Mutating a minibinder against a Serratia RelB/DinJ antitoxin

The target is an addiction module antitoxin of the RelB/DinJ family, from Serratia.

Target sequence: MTEQIQIGVKVEKSLKDEVDVILRGLDIKPTTAINGLYQYILQHRELPFIISTSVKTPKDIAGELFKSIFSLRSTLSVFLDKINLKQGIRRGEALIVRDIIHDFIISFRQGGQYLNASQFEHSVVWHDAVLAAEGAYDILLKNAEYNENDIMQLDEKSVCRLSDLLLSLYRSVR

Starting binder: QFPFNFDFDLDSEEDIFDAIEFISYYLDNEDEFFGGLSPEERRQARQFLSEMKLFLLALYARFRRQ

Structure prediction before any mutation:
């Protein structure tokens, strides 16, 4: 005979009210949802989500990281186009995408570690993507050099190599 | 002459990402989509699409920070 006990938790009223409406729509009782979470934790020895200011599943994290690989490759591809069109890359243009590259590196380190620990598919891809993003950060931001007209001096071959790597990683998870 | 007229919905992060992906597809398949253009027209089309893509990437980054 299984003994049951009560769990006492405090939840913000507005959050509870909104979640109760959602659960009612799914025909799931709050108690059933909580016991299901406990069963998941017992069975898998992990949480089914990352706890932060918002809750994200491994699938949500992987989707965000996938879009970030494409966005970074797209940025490098634009810069290659500017070089090939002999326009160059001005400092202001490089700074427009600085937040993309910086947030990409932070998000991949945090999300990639979680996906790897959860044995989510293609864990090697996320490690290689972080390395490629760090390379892009070094070339475009940390070690960027500008001429007297404030045009970035960029090694096209190095950018091409990173763009090709990111495209290969993108294709490997599709 | 510019043969392209793009009308993107830009109301969400997903819309912006889809637009970037669409433009990237055109740029990656130049011979298929630019086949009727002179070399100078291809340069102009590629320049236009690349500038649009950079604008969309900047917009995408802004949406993600919200």

All structures and effects on binding here are estimates computed by a structure prediction model, not measurements.

Mutant 1. Compared with the starting design, the L54P/L57F mutant is predicted to bind far more weakly. Both leucines sit in binder helix 2, Leu54 against target Val78 and Glu93, and Leu57 against target Ser71, Ser74 and Thr75. The mutant cannot be placed reliably on the target. Proline probably disrupts the helix and phenylalanine may crowd the surface, but their effects are not separable.

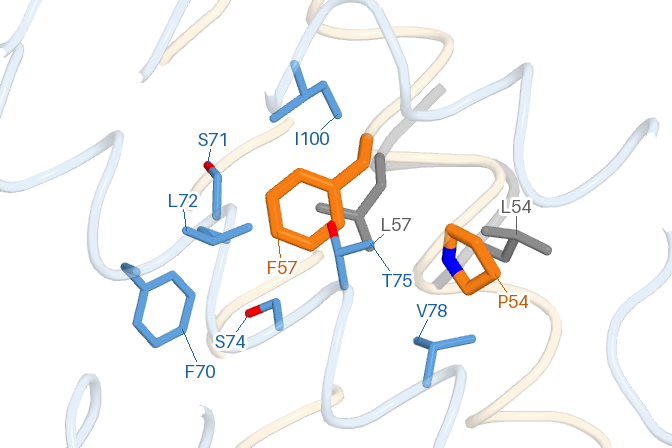
L54P and L57F, overlaid on the earlier design's pose near target Ser71, Ser74, Thr75 and Val78, with old side chains gray, new ones orange and target residues blue. The close-ups each come from a single predicted structure, whose polar contacts are dashed; the text follows the consensus of the predictions, so the two can differ.

Mutant 2. For I20V, the predicted effect on binding is strongly unfavorable. Ile20, in binder helix 1, only grazes target Phe70 and Ser74, yet shortening it leaves no dependable binding pose. Such light contacts do not explain so large a loss.

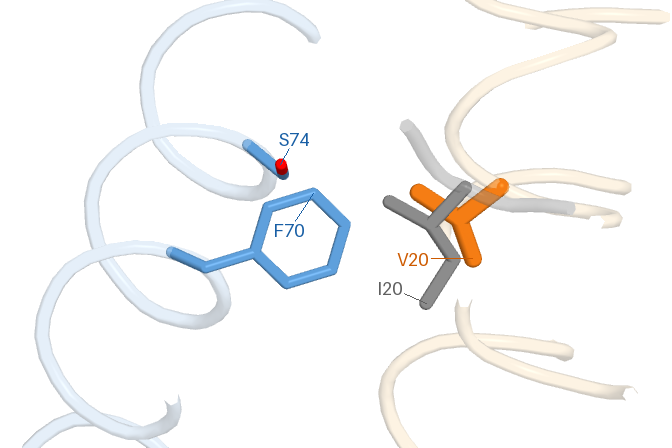
I20V beside target Phe70 and Ser74.

Mutant 3. Introduced together, L27I, D28L and Q47M are a large predicted setback. In binder helix 1, Leu27 brushes target Asp81 and Asp28 forms a salt bridge with target Arg73, while Gln47 in helix 2 rests against target Gln87. The mutant's placement is uncertain. Leucine cannot keep the salt bridge, though any of the mutations could be responsible.

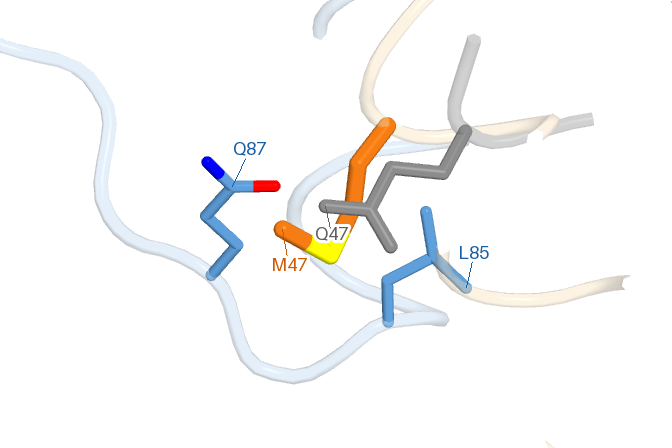
Q47M near target Leu85 and Gln87.

Mutant 4. The E21Q mutant is expected to bind more weakly than the working design, still the starting sequence. Gln21 in helix 1 lies against target Phe70 just as glutamate does. Farther away, binder Arg65 loses its salt bridge to target Asp99, which may account for the decline.

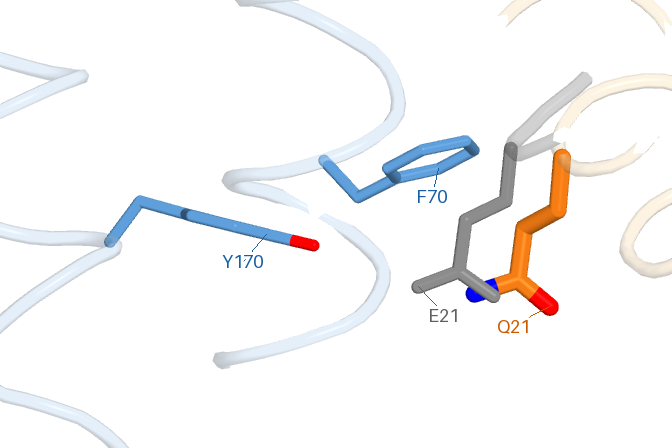
E21Q with target Phe70 and Tyr170.

Mutant 5. For F17I with L27M, the computed effect is very unfavorable. Binder Phe17 in helix 1 lies against target Lys67 and Phe70, whereas Leu27 hardly reaches target Asp81. No convincing complex emerges. Losing the broad aromatic ring is a plausible cause, but it is not tested alone.

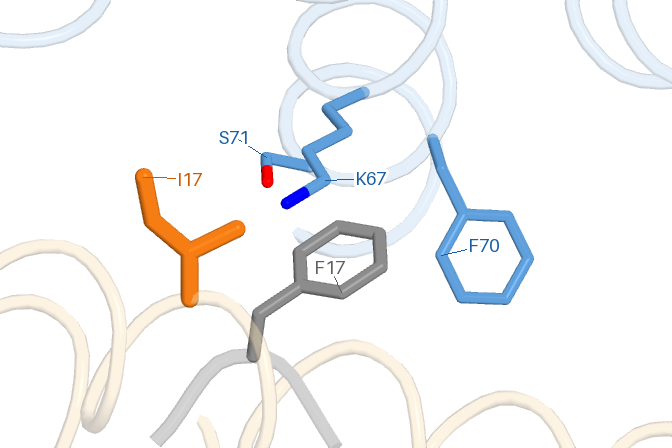
F17I near target Lys67, Phe70 and Ser71.

Mutant 6. In this binder, R43W, R46S and R65I amount to a severe predicted setback. All remove arginines from helix 2: Arg43 leans on target Leu85, and Arg46 and Arg65 form salt bridges with target Asp81 and Asp99, respectively. The mutant has no reliable pose, possibly because neutral side chains cannot complement these acidic sites.

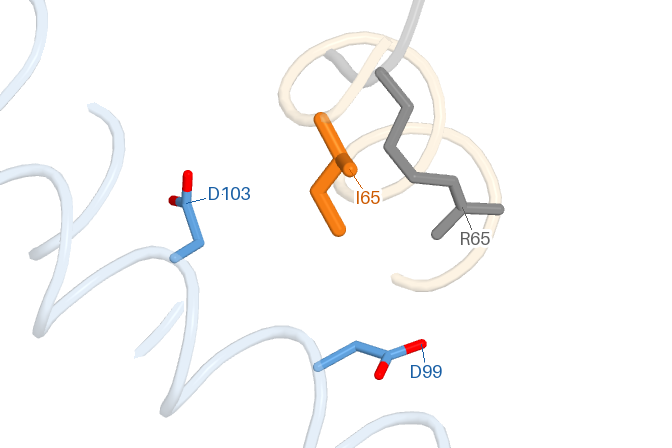
R65I opposite target Asp99 and Asp103.

Mutant 7. Against the working design, E51D/L57A is modelled as a much weaker binder. Binder Glu51 pairs with target Lys82, despite the like charge of target Glu93 nearby, and Leu57 covers target Ser71, Ser74 and Thr75. The mutant's position is unresolved. Both replacements are shorter, so aspartate may miss the lysine and alanine may leave a gap.

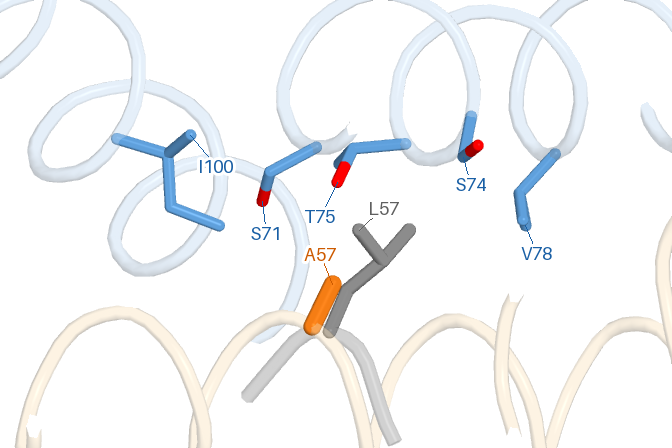
L57A facing target Ser71, Ser74, Thr75 and Val78.

Mutant 8. For S24T, S50N and K53L together, the predicted effect is favorable. In binder helix 1, Ser24 only skims target Phe70 and Ser74, whereas Thr24 packs against the ring and hydrogen-bonds to the serine. In helix 2, Asn50 keeps serine's hydrogen bond to target Asp81 and adds packing there and on Val78. Leu53 retains lysine's contact with target Val78, although both it and binder Leu57 lose touch with Ser74. Fuller packing that preserves polar partners may explain the gain, with no single mutation isolated. This becomes the working design.

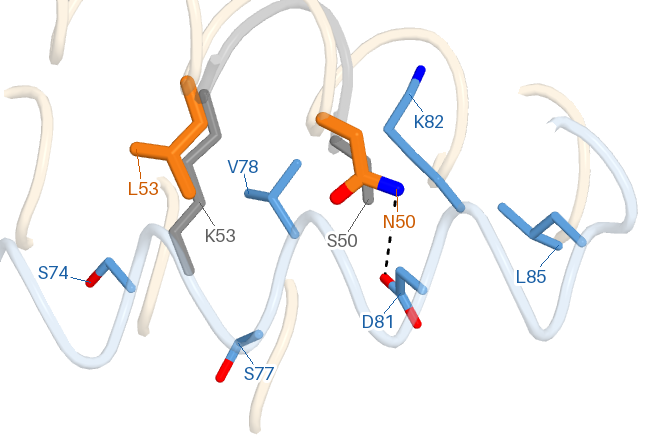
S50N and K53L near target Ser74, Val78 and Asp81.

Mutant 9. Introducing F22T, F55Y and A58T is predicted to be roughly neutral. Binder positions 22 (helix 1) and 55 (helix 2) have no stable target contact before or after. Ala58 grazes target Ile96, and Thr58 grazes Ile100 as well, while binder Leu57 regains target Ser74. These changes seem too peripheral to matter and are not kept.

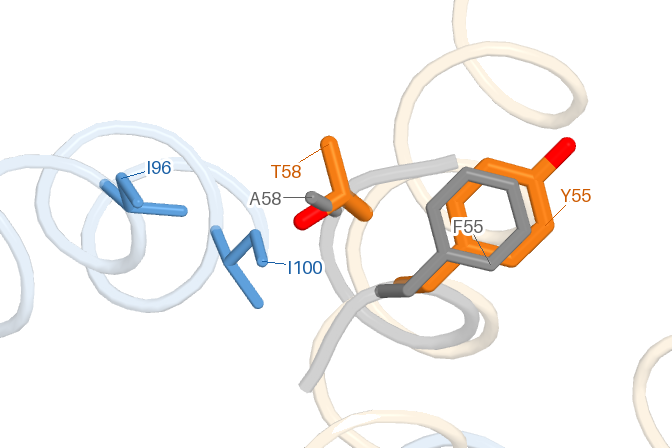
A58T and F55Y, shown with target Ile96 and Ile100.

Mutant 10. The N50R mutant is expected to bind less tightly than the working design. Arg50 keeps the packing on target Val78 and Asp81, replaces the Asp81 hydrogen bond with a salt bridge, and hydrogen-bonds to target Gln87. However, binder Arg43 leaves target Leu85, binder Gln47 leaves Gln87, and binder Glu51 loses its salt bridge to target Lys82. The long side chain apparently gains its contacts at its neighbors' expense, so Asn50 stays.

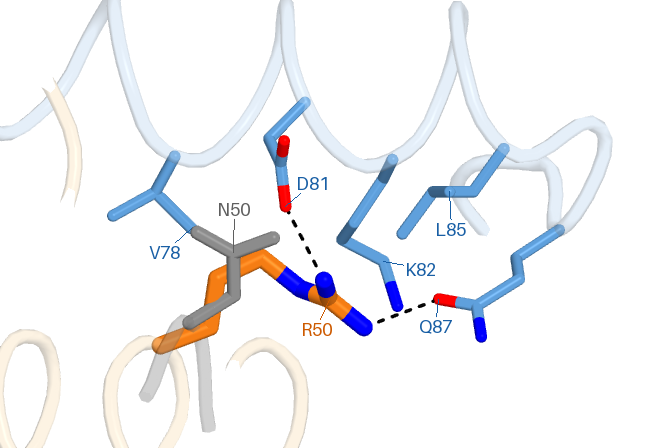
N50R among target Val78, Asp81, Lys82, Leu85 and Gln87.

Mutant 11. For E14L, E21K and R46F, the computed effect is sharply unfavorable. Binder Glu14 in helix 1 lightly touches target Lys67, Glu21 rests on target Phe70, and Arg46 pairs with target Asp81. No trustworthy pose remains. As in mutant 6, the Arg46 salt bridge is removed, but again other charges change with it.

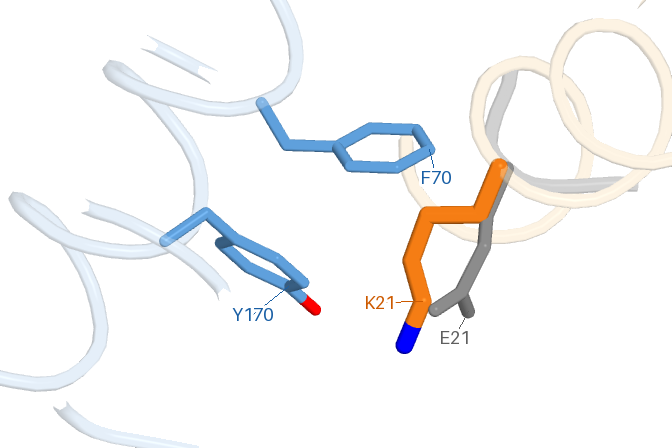
E21K, overlaid on the earlier design's pose, near target Phe70 and Tyr170.

Mutant 12. Introduced alone, Q47I is a predicted improvement. Both glutamine and isoleucine at this helix 2 position pack against target Gln87. A compact nonpolar side chain may be cheaper to bury there, though the unchanged contact does not establish that. Ile47 joins the working design.

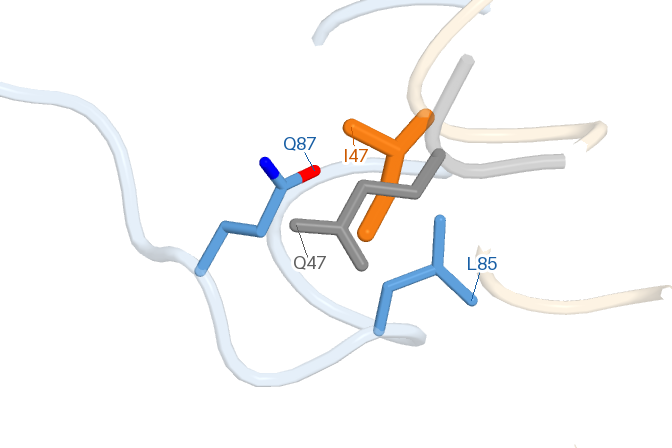
Q47I beside target Leu85 and Gln87.

Mutant 13. The A61N mutant and the working design are predicted to bind about equally. Asn61 in helix 2 sits against target Ile100 as alanine does. Its amide finds no hydrogen-bond partner on the target and seems to add little, so Ala61 stays.

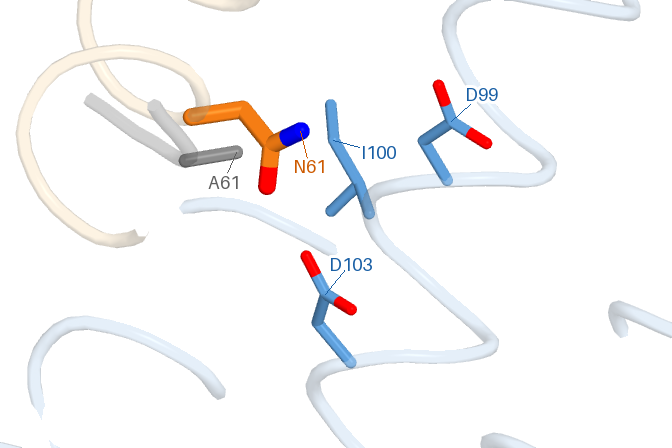
A61N near target Asp99, Ile100 and Asp103.

Mutant 14. For E14Q with D28P, the expected effect is unfavorable. Binder Gln14 turns a glancing contact with target Lys67 into a hydrogen bond. Pro28, however, gives up aspartate's salt bridge to target Arg73 and makes no lasting target contact. That loss, or proline's strain on helix 1, may outweigh the new bond.

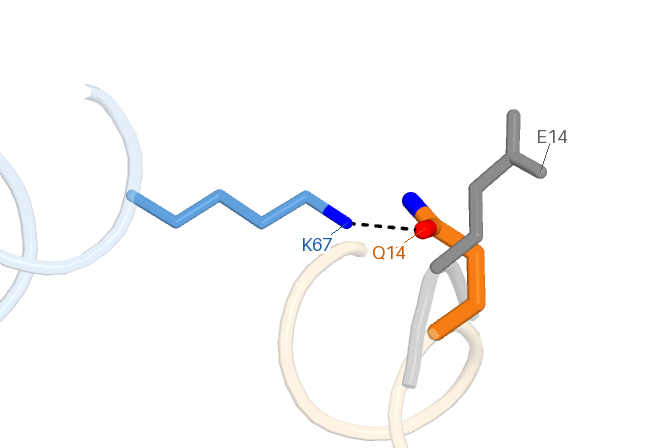
E14Q beside target Lys67.

Mutant 15. Added to the working design, E14Q and L54I are a neutral change by prediction. Gln14 again hydrogen-bonds to target Lys67. Leu54, which in this design only brushes target Val97, gives way to an isoleucine lying against Val78. Neither mutation is kept. The shared Gln14 points to Pro28 as the likelier liability in mutant 14.

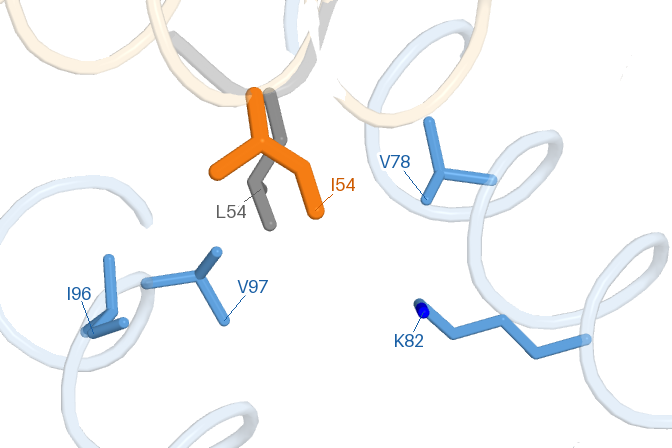
L54I among target Val78, Lys82, Ile96 and Val97.

Mutant 16. The E21Q/A61N mutant is predicted to bind more tightly than the working design. Gln21 stays against target Phe70 but loses the hydrogen bond to Tyr170 and salt bridge to Arg174 that glutamate makes in this background. Asn61 trades alanine's contact with target Ile100 for packing on Asp99 and a hydrogen bond to the Ile96 backbone. Binder Phe17 gains target Phe66, while binder Asp28 loses its salt bridge to target Arg73 and binder Tyr60 leaves target Ser71. A61N alone is neutral, and E21Q alone weakens the starting design in the model, so the benefit appears to depend on context, perhaps through a small shift in pose. Both mutations are kept.

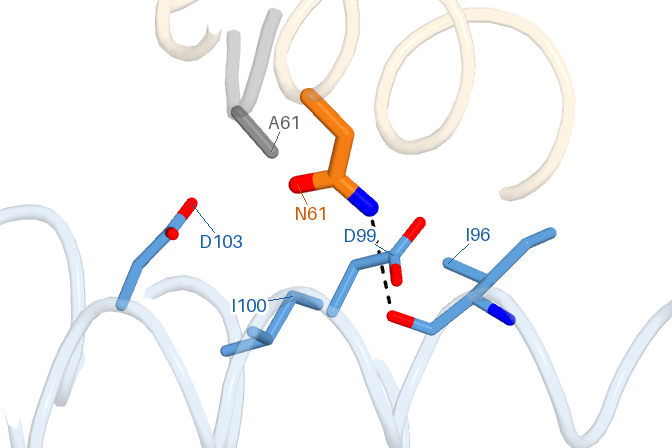
A61N with target Ile96, Asp99, Ile100 and Asp103.

Mutant 16 is the best design overall, carrying E21Q, S24T, Q47I, S50N, K53L and A61N. Its interface is modelled with confidence, and its predicted binding is far better than the starting design's.

Final binder: QFPFNFDFDLDSEEDIFDAIQFITYYLDNEDEFFGGLSPEERRQARIFLNEMLLFLLALYNRFRRQ

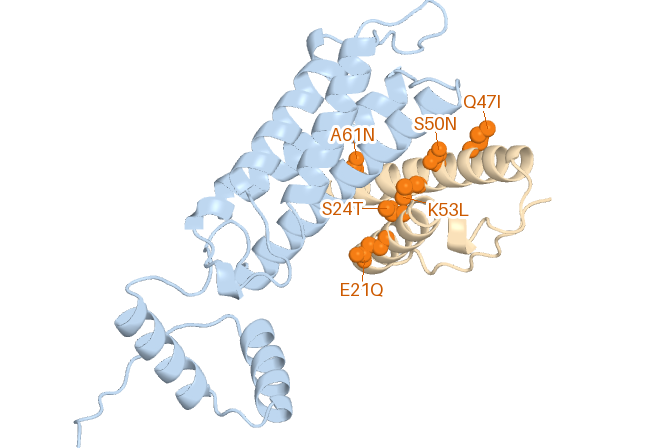
The final complex, with the target pale blue, the binder pale orange and side chains that differ from the start as orange spheres.

On binder helix 1, the predictions favor surrounding target Phe70 with aromatic Phe17, aliphatic Ile20, Gln21 and Thr24, which also hydrogen-bonds to target Ser74. On helix 2, they favor nonpolar side chains: Ile47 against target Gln87, and leucines at 53, 54 and 57 along the target surface from Ser71 through Val78 to Ile96. Compact amides suit position 50, facing target Asp81, and, alongside Gln21, position 61, facing the target's Ile96 backbone.

The favored design also matches charges, pairing binder Glu14 and Glu51 with target Lys67 and Lys82, Arg46 with target Asp81, and Arg64 and Arg65 with the target's Asp99/Asp103 patch. The predictions argue against shortening Ile20 or placing arginine at 50. Less certainly, because these changes come in combinations, they discourage helix prolines, replacing Phe17 or Leu57, and removing the arginines that face acidic target residues.